An aspartate on a helix, with hydrophobic strand residues and a glycine-rich loop nearby, marks this site on a nuclear transport factor 2 family protein from Roseobacteraceae. The binder is a nanobody, numbered sequentially along its chain rather than by an antibody scheme. Nothing here is measured: all structures and binding effects are computed predictions.

Target sequence: MTATLKDVIAEKSRQFEADFAAGDVAALVEGYYTADPVVIGQGIGTFTGPDGASAYFLGAVQDMKTAQLSTTSVQHEGSSAIETGRVVLTPRAGGAGDIHLAYVVVWQNGEDGWKVHMDYFMPAAA

Starting nanobody: QVQLQESGGGLVQAGGSLRLSCAASGNLSDFLTVGWYRQAPGKEREFVAGIGWIEYTKYADSVKGRFTISRDNAKNTVYLQMNSLKPEDTAVYYCAVSRRPWLSTSGNMDYWGQGTQVTVSS

A model of the two together, with the target as the first chain:
């Protein structure tokens, strides 16, 4: 049985969520992103390569307990795909409530399977 | 760049309240994170409270429920309301800001104030 791209993305999202909750940034970056990713936060900056992605997520896992990813749409084109979705971040210290982000990511299917090459995220309403 | 100056410290009895202010000389809205840290004699500087990007707040367990951080970008000021003060809260309090999106409990912030002394007597 051949998994659909949506099934692959869902599996990758669940693995990302697990790695994030465990604070395992090395596993998160290696498993989710290509070897030379570009991660862009609206109003934050651009984080390039595995070291750049790691620098962003090392801070994120210190402040946030969990990340919950939800896919809105997937447009598949050959060895690439564009996914839009939402993230809910739950802070480790309560008070302010959850943080909501939206994202647009570009998946590439390479030697190591489907991984995210471009990741643009922005604040979103709850 | 920015210069930060704390005020509002002083001597207070246990159970009392103080409000710390941190005036920024530059544009506070240029920074994604703001925080308060403290250092007691003979101890390392520790995180007290902070506001991250997209306005989440974080508090050290020892102050949660007693302290409240806020920022007023229009006034270029960060505040720390301290209630139910304990002798253990005695320290020099520092405000700090960073362009990074996440708060650093290790104290790796971009700019620091000079500090204000808070002394809580029993």
């Amino acid at each position: 049985m051949t998994a659909t791209l949506k099934d692959v993305i869902a599996e990758k999202s669940r693995q990302f969520e697990a790695d994030f909750a465990a604070g395992d940034v090395a596993a998160l970056v290696e498993g989710y992103y290509t070897a030379d990713p570009v991660v862009i936060g609206q109003g934050i900056g651009t984080f390039t390569g595995p070291d750049g992605a790691s620098a962003y997520f090392l801070g994120a896992v210190q402040d946030m307990k969990t990340a919950q990813l939800s896919t809105t749409s997937v447009q598949h084109e050959g060895s690439s795909a564009i996914e839009t979705g939402r993230v809910v971040l739950t802070p480790r210290a309560g008070g302010a409530g959850d943080i909501h982000l939206a994202y647009v990511v570009v998946w590439q299917n390479g030697e190591d399977g489907w991984k995210v090459h471009m990741d643009y995220f922005m604040p979103a309403a709850a | 760049q920015v210069q930060l100056q704390e005020s509002g410290g002083g001597l207070v009895q246990a159970g009392g309240s103080l409000r710390l202010s941190c005036a920024a000389s530059g544009n506070l809205s240029d920074f994604l994170t703001v925080g308060w840290y403290r250092q007691a004699p003979g101890k390392e500087r520790e995180f007290v409270a902070g506001i991250g990007w997209i306005e989440y707040t974080k508090y050290a367990d020892s102050v949660k429920g007693r302290f409240t951080i806020s920022r007023d970008n229009a006034k270029n000021t960060v505040y720390l309301q301290m209630n139910s003060l304990k002798p253990e809260d005695t320290a020099v309090y520092y405000c700090a800001v960073s362009r990074r999106p996440w708060l650093s409990t290790s104290g790796n912030m971009d700019y620091w104030g000079q500090g204000t002394q808070v002394t809580v007597s029993s």

The aspartate is target Asp63, which the nanobody's CDR2 and CDR3 loops both reach. Each design is built from, and compared with, the working design, meaning the best so far.

Q: Would I regret ordering Leu32Phe with Leu103Met, as far as binding goes?

A: Probably; predicted binding gets much worse. Originally, CDR1 Leu32 rests against target Ile44, and the backbone of CDR3 Leu103 hydrogen-bonds to target Asp63. The variant cannot be placed reliably. Phenylalanine may crowd Ile44, but either replacement could be responsible.

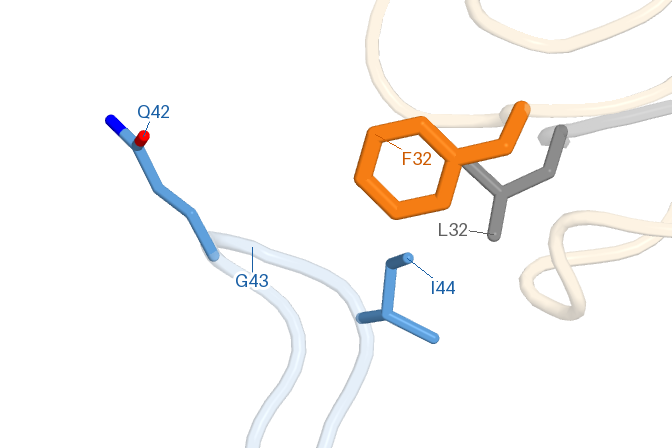
Leu32Phe near target Gln42, Gly43 and Ile44, with the old side chain gray, the new one orange and target residues blue. These views use one predicted model apiece and draw its polar contacts as dashes; some don't hold up in repeat predictions, and the text doesn't count them.

Q: What is the expected binding outcome of Leu103Asn?

A: Binding is likely to be severely impaired, and no trustworthy pose emerges. Asparagine could make the same backbone bond to target Asp63, so the contacts do not explain this. Perhaps leucine helps shape CDR3.

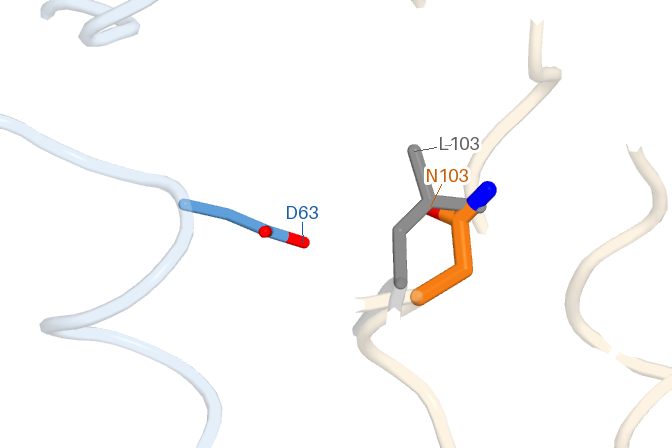
Leu103Asn beside target Asp63.

Q: How does the binder's Tyr56Lys affect affinity?

A: Predicted affinity falls sharply. This CDR2 tyrosine hydrogen-bonds to target Asp63 and lies against it, Met64 and Ile99. With lysine the binding mode is uncertain. A positive charge might suit the aspartate, but a flexible chain probably cannot stand in for the ring.

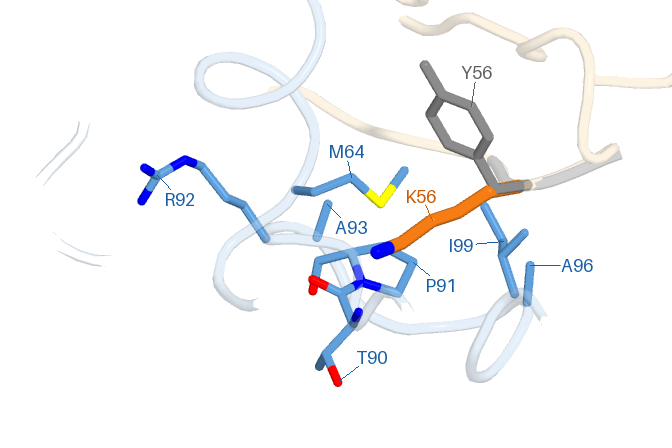
Tyr56Lys overlaid on the earlier pose, near target Met64, Pro91, Ala96 and Ile99.

Q: Is Ile54Gly with Ser106Gly an order I would regret?

A: No, predicted binding improves. CDR2 position 54 gives up its packing against target Ile99 and Pro123, while CDR3 position 106 has no lasting contact before or after. Binder Ser104, however, now touches target Gln62 and hydrogen-bonds to Asp63 through backbone and side chain. Glycine's flexibility may let CDR3 settle, though neither replacement can be credited alone. Both enter the working design.

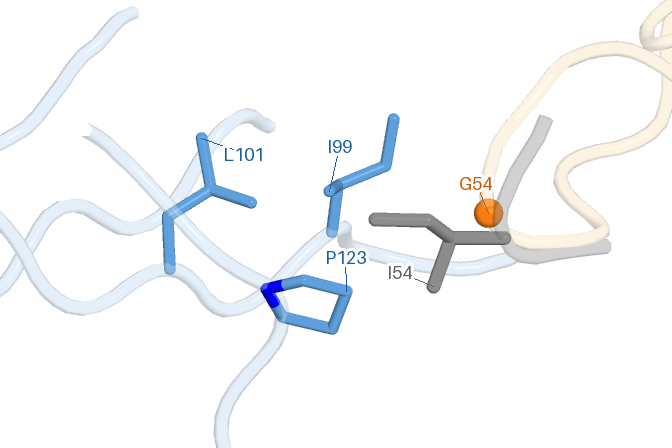
Ile54Gly near target Ile99, Leu101 and Pro123.

Q: How is Tyr59Asp with Ser104Ala expected to bind relative to the working design?

A: It is likely to bind less well. In CDR2, the backbone hydrogen bond from Tyr59 to target Gly94 disappears. In CDR3, Ala104 still touches target Gln62 and keeps its backbone bond to Asp63, but lacks the hydroxyl that also bonded to that carboxylate. Either loss could matter.

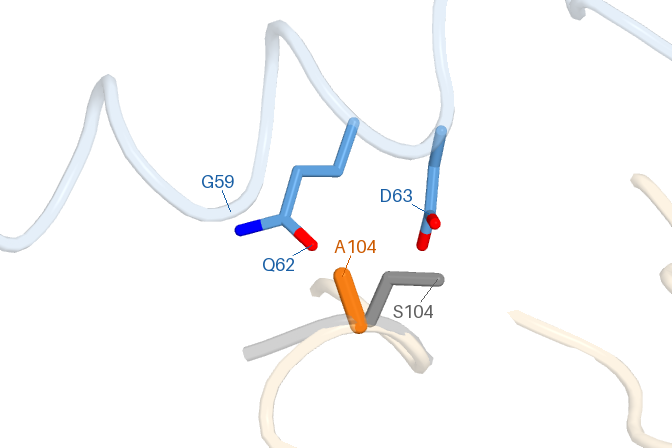
Ser104Ala near target Gly59, Gln62 and Asp63.

Q: What does Trp102Phe do to affinity?

A: Modelled affinity drops steeply. This CDR3 tryptophan lies against target Tyr56, Gly59, Ala60, Asp63, Met64 and Ile99, and hydrogen-bonds to the backbone of target Tyr56. Phenylalanine keeps most of the packing but loses Ile99 and the bond, suggesting that the indole's size and NH both count. Binder Tyr56 also trades target Ile99 for Pro91, and a new bond from binder Thr57 to the target Gly94 backbone does not compensate.

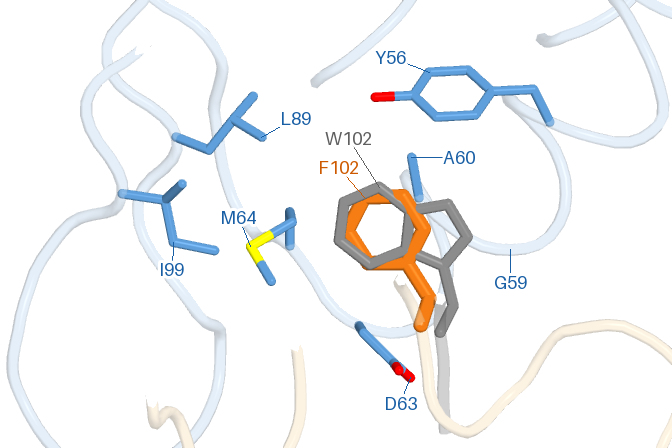
Trp102Phe among target Tyr56, Gly59, Ala60, Asp63, Met64 and Ile99.

Q: Would I be sorry to have ordered the binder's Tyr56Ile?

A: Probably; binding is predicted to be far weaker, with no dependable pose. Isoleucine is hydrophobic enough for target Met64 and Ile99, but cannot hydrogen-bond to Asp63. Together with the lysine result, this suggests that the position needs tyrosine's combination of flat ring and hydroxyl.

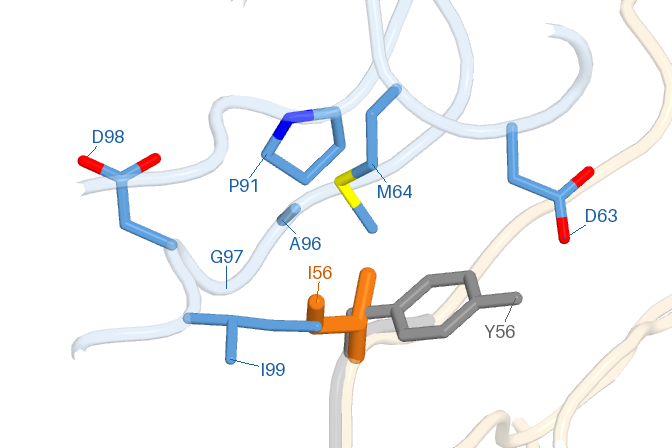
Tyr56Ile overlaid on the earlier pose, near target Asp63, Met64, Gly97 and Ile99.

Q: What binding outcome is expected for Trp53Gln with Tyr59Ser?

A: A large impairment is likely. In the working design, CDR2 Trp53 covers target Ile44, Ile99, Leu101 and Phe121, and binder Tyr59 bonds to the target Gly94 backbone. The variant has no credible placement. Polar glutamine seems ill suited to that hydrophobic patch, although the serine may contribute.

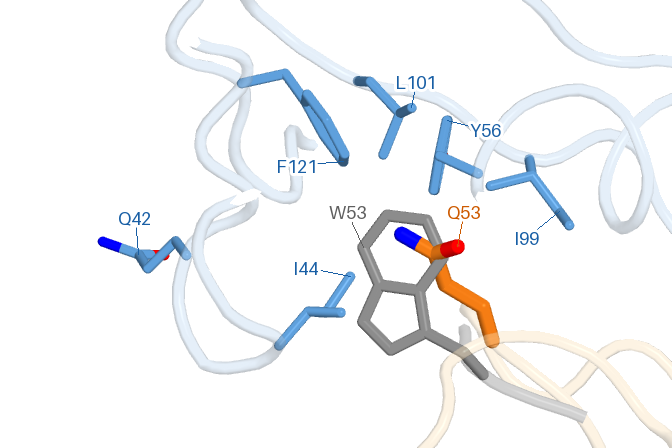
Trp53Gln near target Ile44, Ile99, Leu101 and Phe121.

Q: What is the effect of Trp53Val with Tyr59His on affinity?

A: Computed affinity decreases greatly. Valine only grazes target Ile99 and leaves the rest of tryptophan's patch, while His59 loses the backbone bond to target Gly94. Binder Tyr56 picks up target Pro91, to little avail. Position 53 appears to need bulk as well as hydrophobicity, but both designs that test it also change position 59.

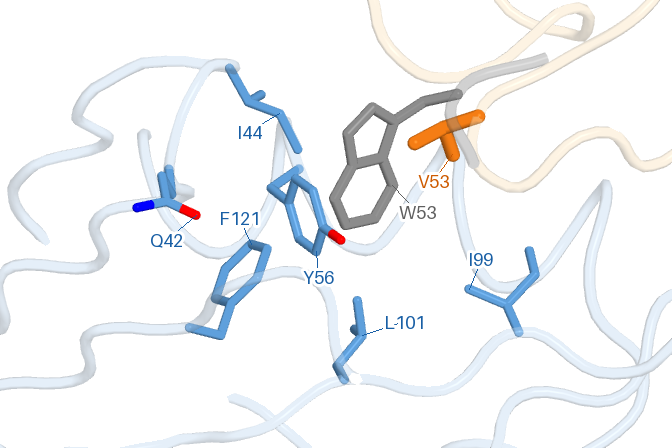
Trp53Val near target Ile44, Ile99, Leu101 and Phe121.

Q: Is Gly54Leu something I would regret ordering?

A: No, predicted binding improves greatly. Glycine makes no lasting contact, whereas leucine nestles against target Ile99 and Pro123, probably burying hydrophobic surface. The original isoleucine touches these same residues, but in a design that still has Ser106, so the two are not cleanly compared. Leu54 joins the working design.

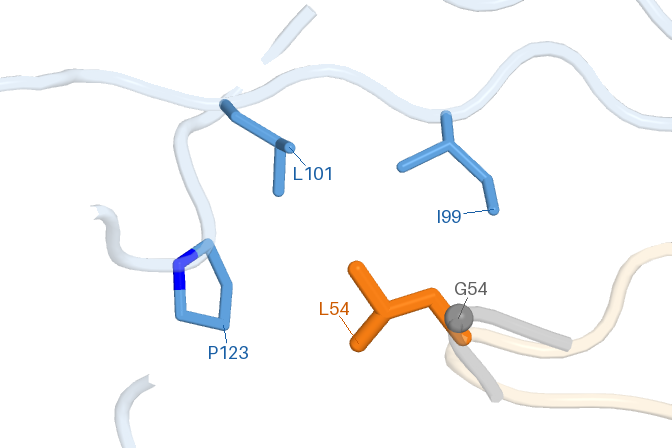
Gly54Leu near target Ile99, Leu101 and Pro123.

Q: How should Thr57Ser with Lys58Asn bind compared with the working design?

A: It is likely to bind far more weakly. In CDR2, Thr57 hydrogen-bonds through backbone and side chain to the target Ala96 backbone, and Lys58 forms a salt bridge with target Asp63. Ser57 merely brushes target Ala93, Gly94 and Gly95, and neutral Asn58 touches Ala93 in place of the salt bridge. Binder Lys64, in the framework, also loses target Gly94, and Trp102 loses target Ile99. The grip on the loop seems to loosen, through either replacement or both.

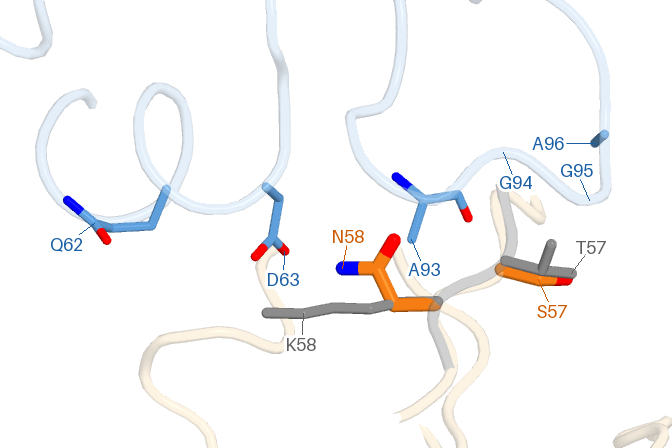
Thr57Ser and Lys58Asn near target Asp63 and the loop from Ala93 to Ala96.

Q: How does Arg100Gly change affinity?

A: There is no discernible effect on predicted affinity. Neither residue at this CDR3 position keeps up a contact with the target, which may explain the tolerance, although binder Trp102 stops packing against target Asp63. The working design retains arginine.

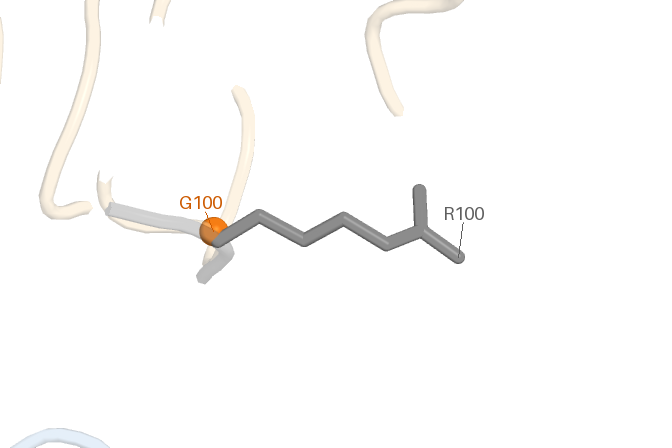
Arg100Gly, with no target residue close enough to be drawn.

Q: Would ordering Thr57Ser with Lys58Tyr be cause for regret?

A: Probably; modelled binding gets much worse, and the variant's position on the target is unresolved. Tyrosine cannot reproduce lysine's salt bridge with target Asp63. Serine keeps a hydroxyl, but lacks the methyl that may orient threonine toward target Ala96. Since Thr57Ser accompanies both lysine replacements, their effects remain entangled.

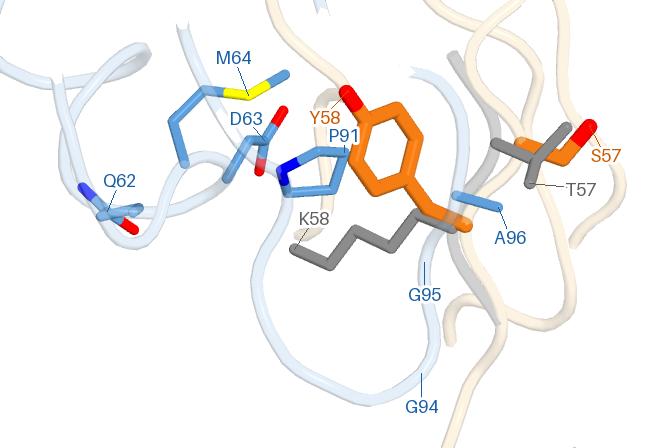
Thr57Ser and Lys58Tyr overlaid on the earlier pose, near target Asp63, Gly94, Gly95 and Ala96.

Q: What is the expected binding outcome of Leu54Ile with Ser104Arg?

A: Binding is likely to be heavily impaired. Isoleucine keeps target Pro123 but loses Ile99. Arginine, despite its complementary charge, forfeits serine's hydrogen bonding to target Asp63 and only skims Gln62, perhaps because it is too long. Binder Trp53 gains target Pro123, while Trp102 loses target Ile99. The cost cannot be assigned to one replacement.

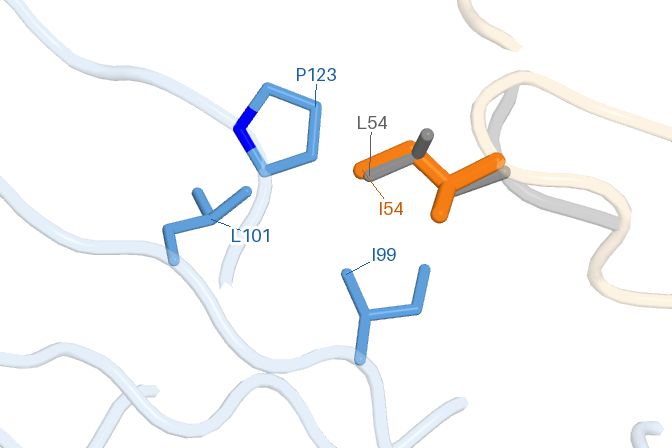
Leu54Ile near target Ile99, Leu101 and Pro123.

Q: What effect does Leu54Ala have on affinity?

A: Predicted affinity decreases. Alanine still touches target Ile99 but falls short of Pro123, which binder Trp53 now contacts instead. Like glycine, it probably leaves unfilled some space that leucine occupies.

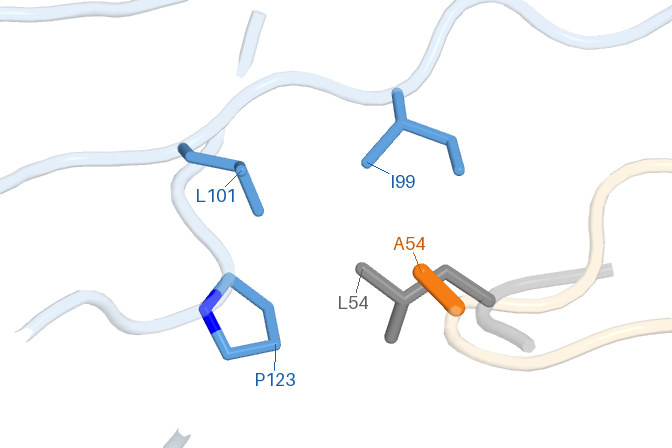
Leu54Ala near target Ile99, Leu101 and Pro123.

The best design overall differs from the start by Ile54Leu and Ser106Gly. It is predicted to bind far better than the starting nanobody, and its interface is modelled with confidence.

Final nanobody: QVQLQESGGGLVQAGGSLRLSCAASGNLSDFLTVGWYRQAPGKEREFVAGIGWLEYTKYADSVKGRFTISRDNAKNTVYLQMNSLKPEDTAVYYCAVSRRPWLSTGGNMDYWGQGTQVTVSS

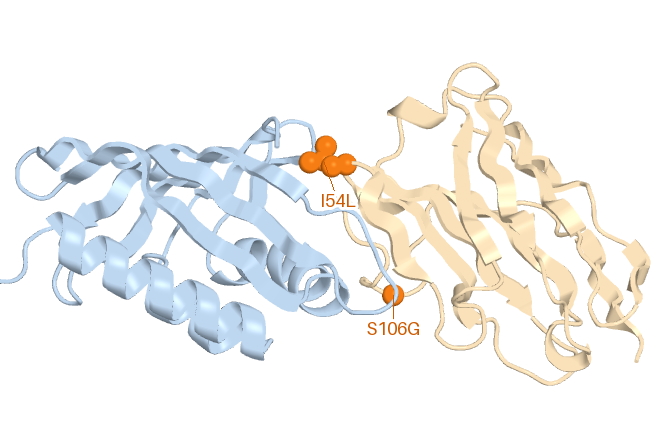
The whole final complex, with the target pale blue, the binder pale orange and side chains that differ from the start as orange spheres.

The predictions favor a binder that surrounds target Asp63 with polar partners: the hydroxyls of Tyr56 and Ser104, the positive charge of Lys58, and the backbones of Leu103 and Ser104. They also favor large hydrophobic side chains, with Trp102 against the target's helix, Trp53 over target Ile44, Ile99, Leu101 and Phe121, and Leu54 spanning target Ile99 and Pro123. Binder Leu32 and Pro101 add cover for target Ile44, while Thr57 and Tyr59 hold the backbone of the glycine-rich loop. Gly106 is worth keeping, though its own contribution is untested, and position 100 tolerates glycine.

The clearest things to avoid, on these predictions, are lysine or isoleucine at binder position 56, phenylalanine at 102, asparagine at 103, and glycine or alanine in place of Leu54. Changes at binder positions 32, 53, 57, 58, 59 and 104 also look risky, although that evidence comes only from paired replacements.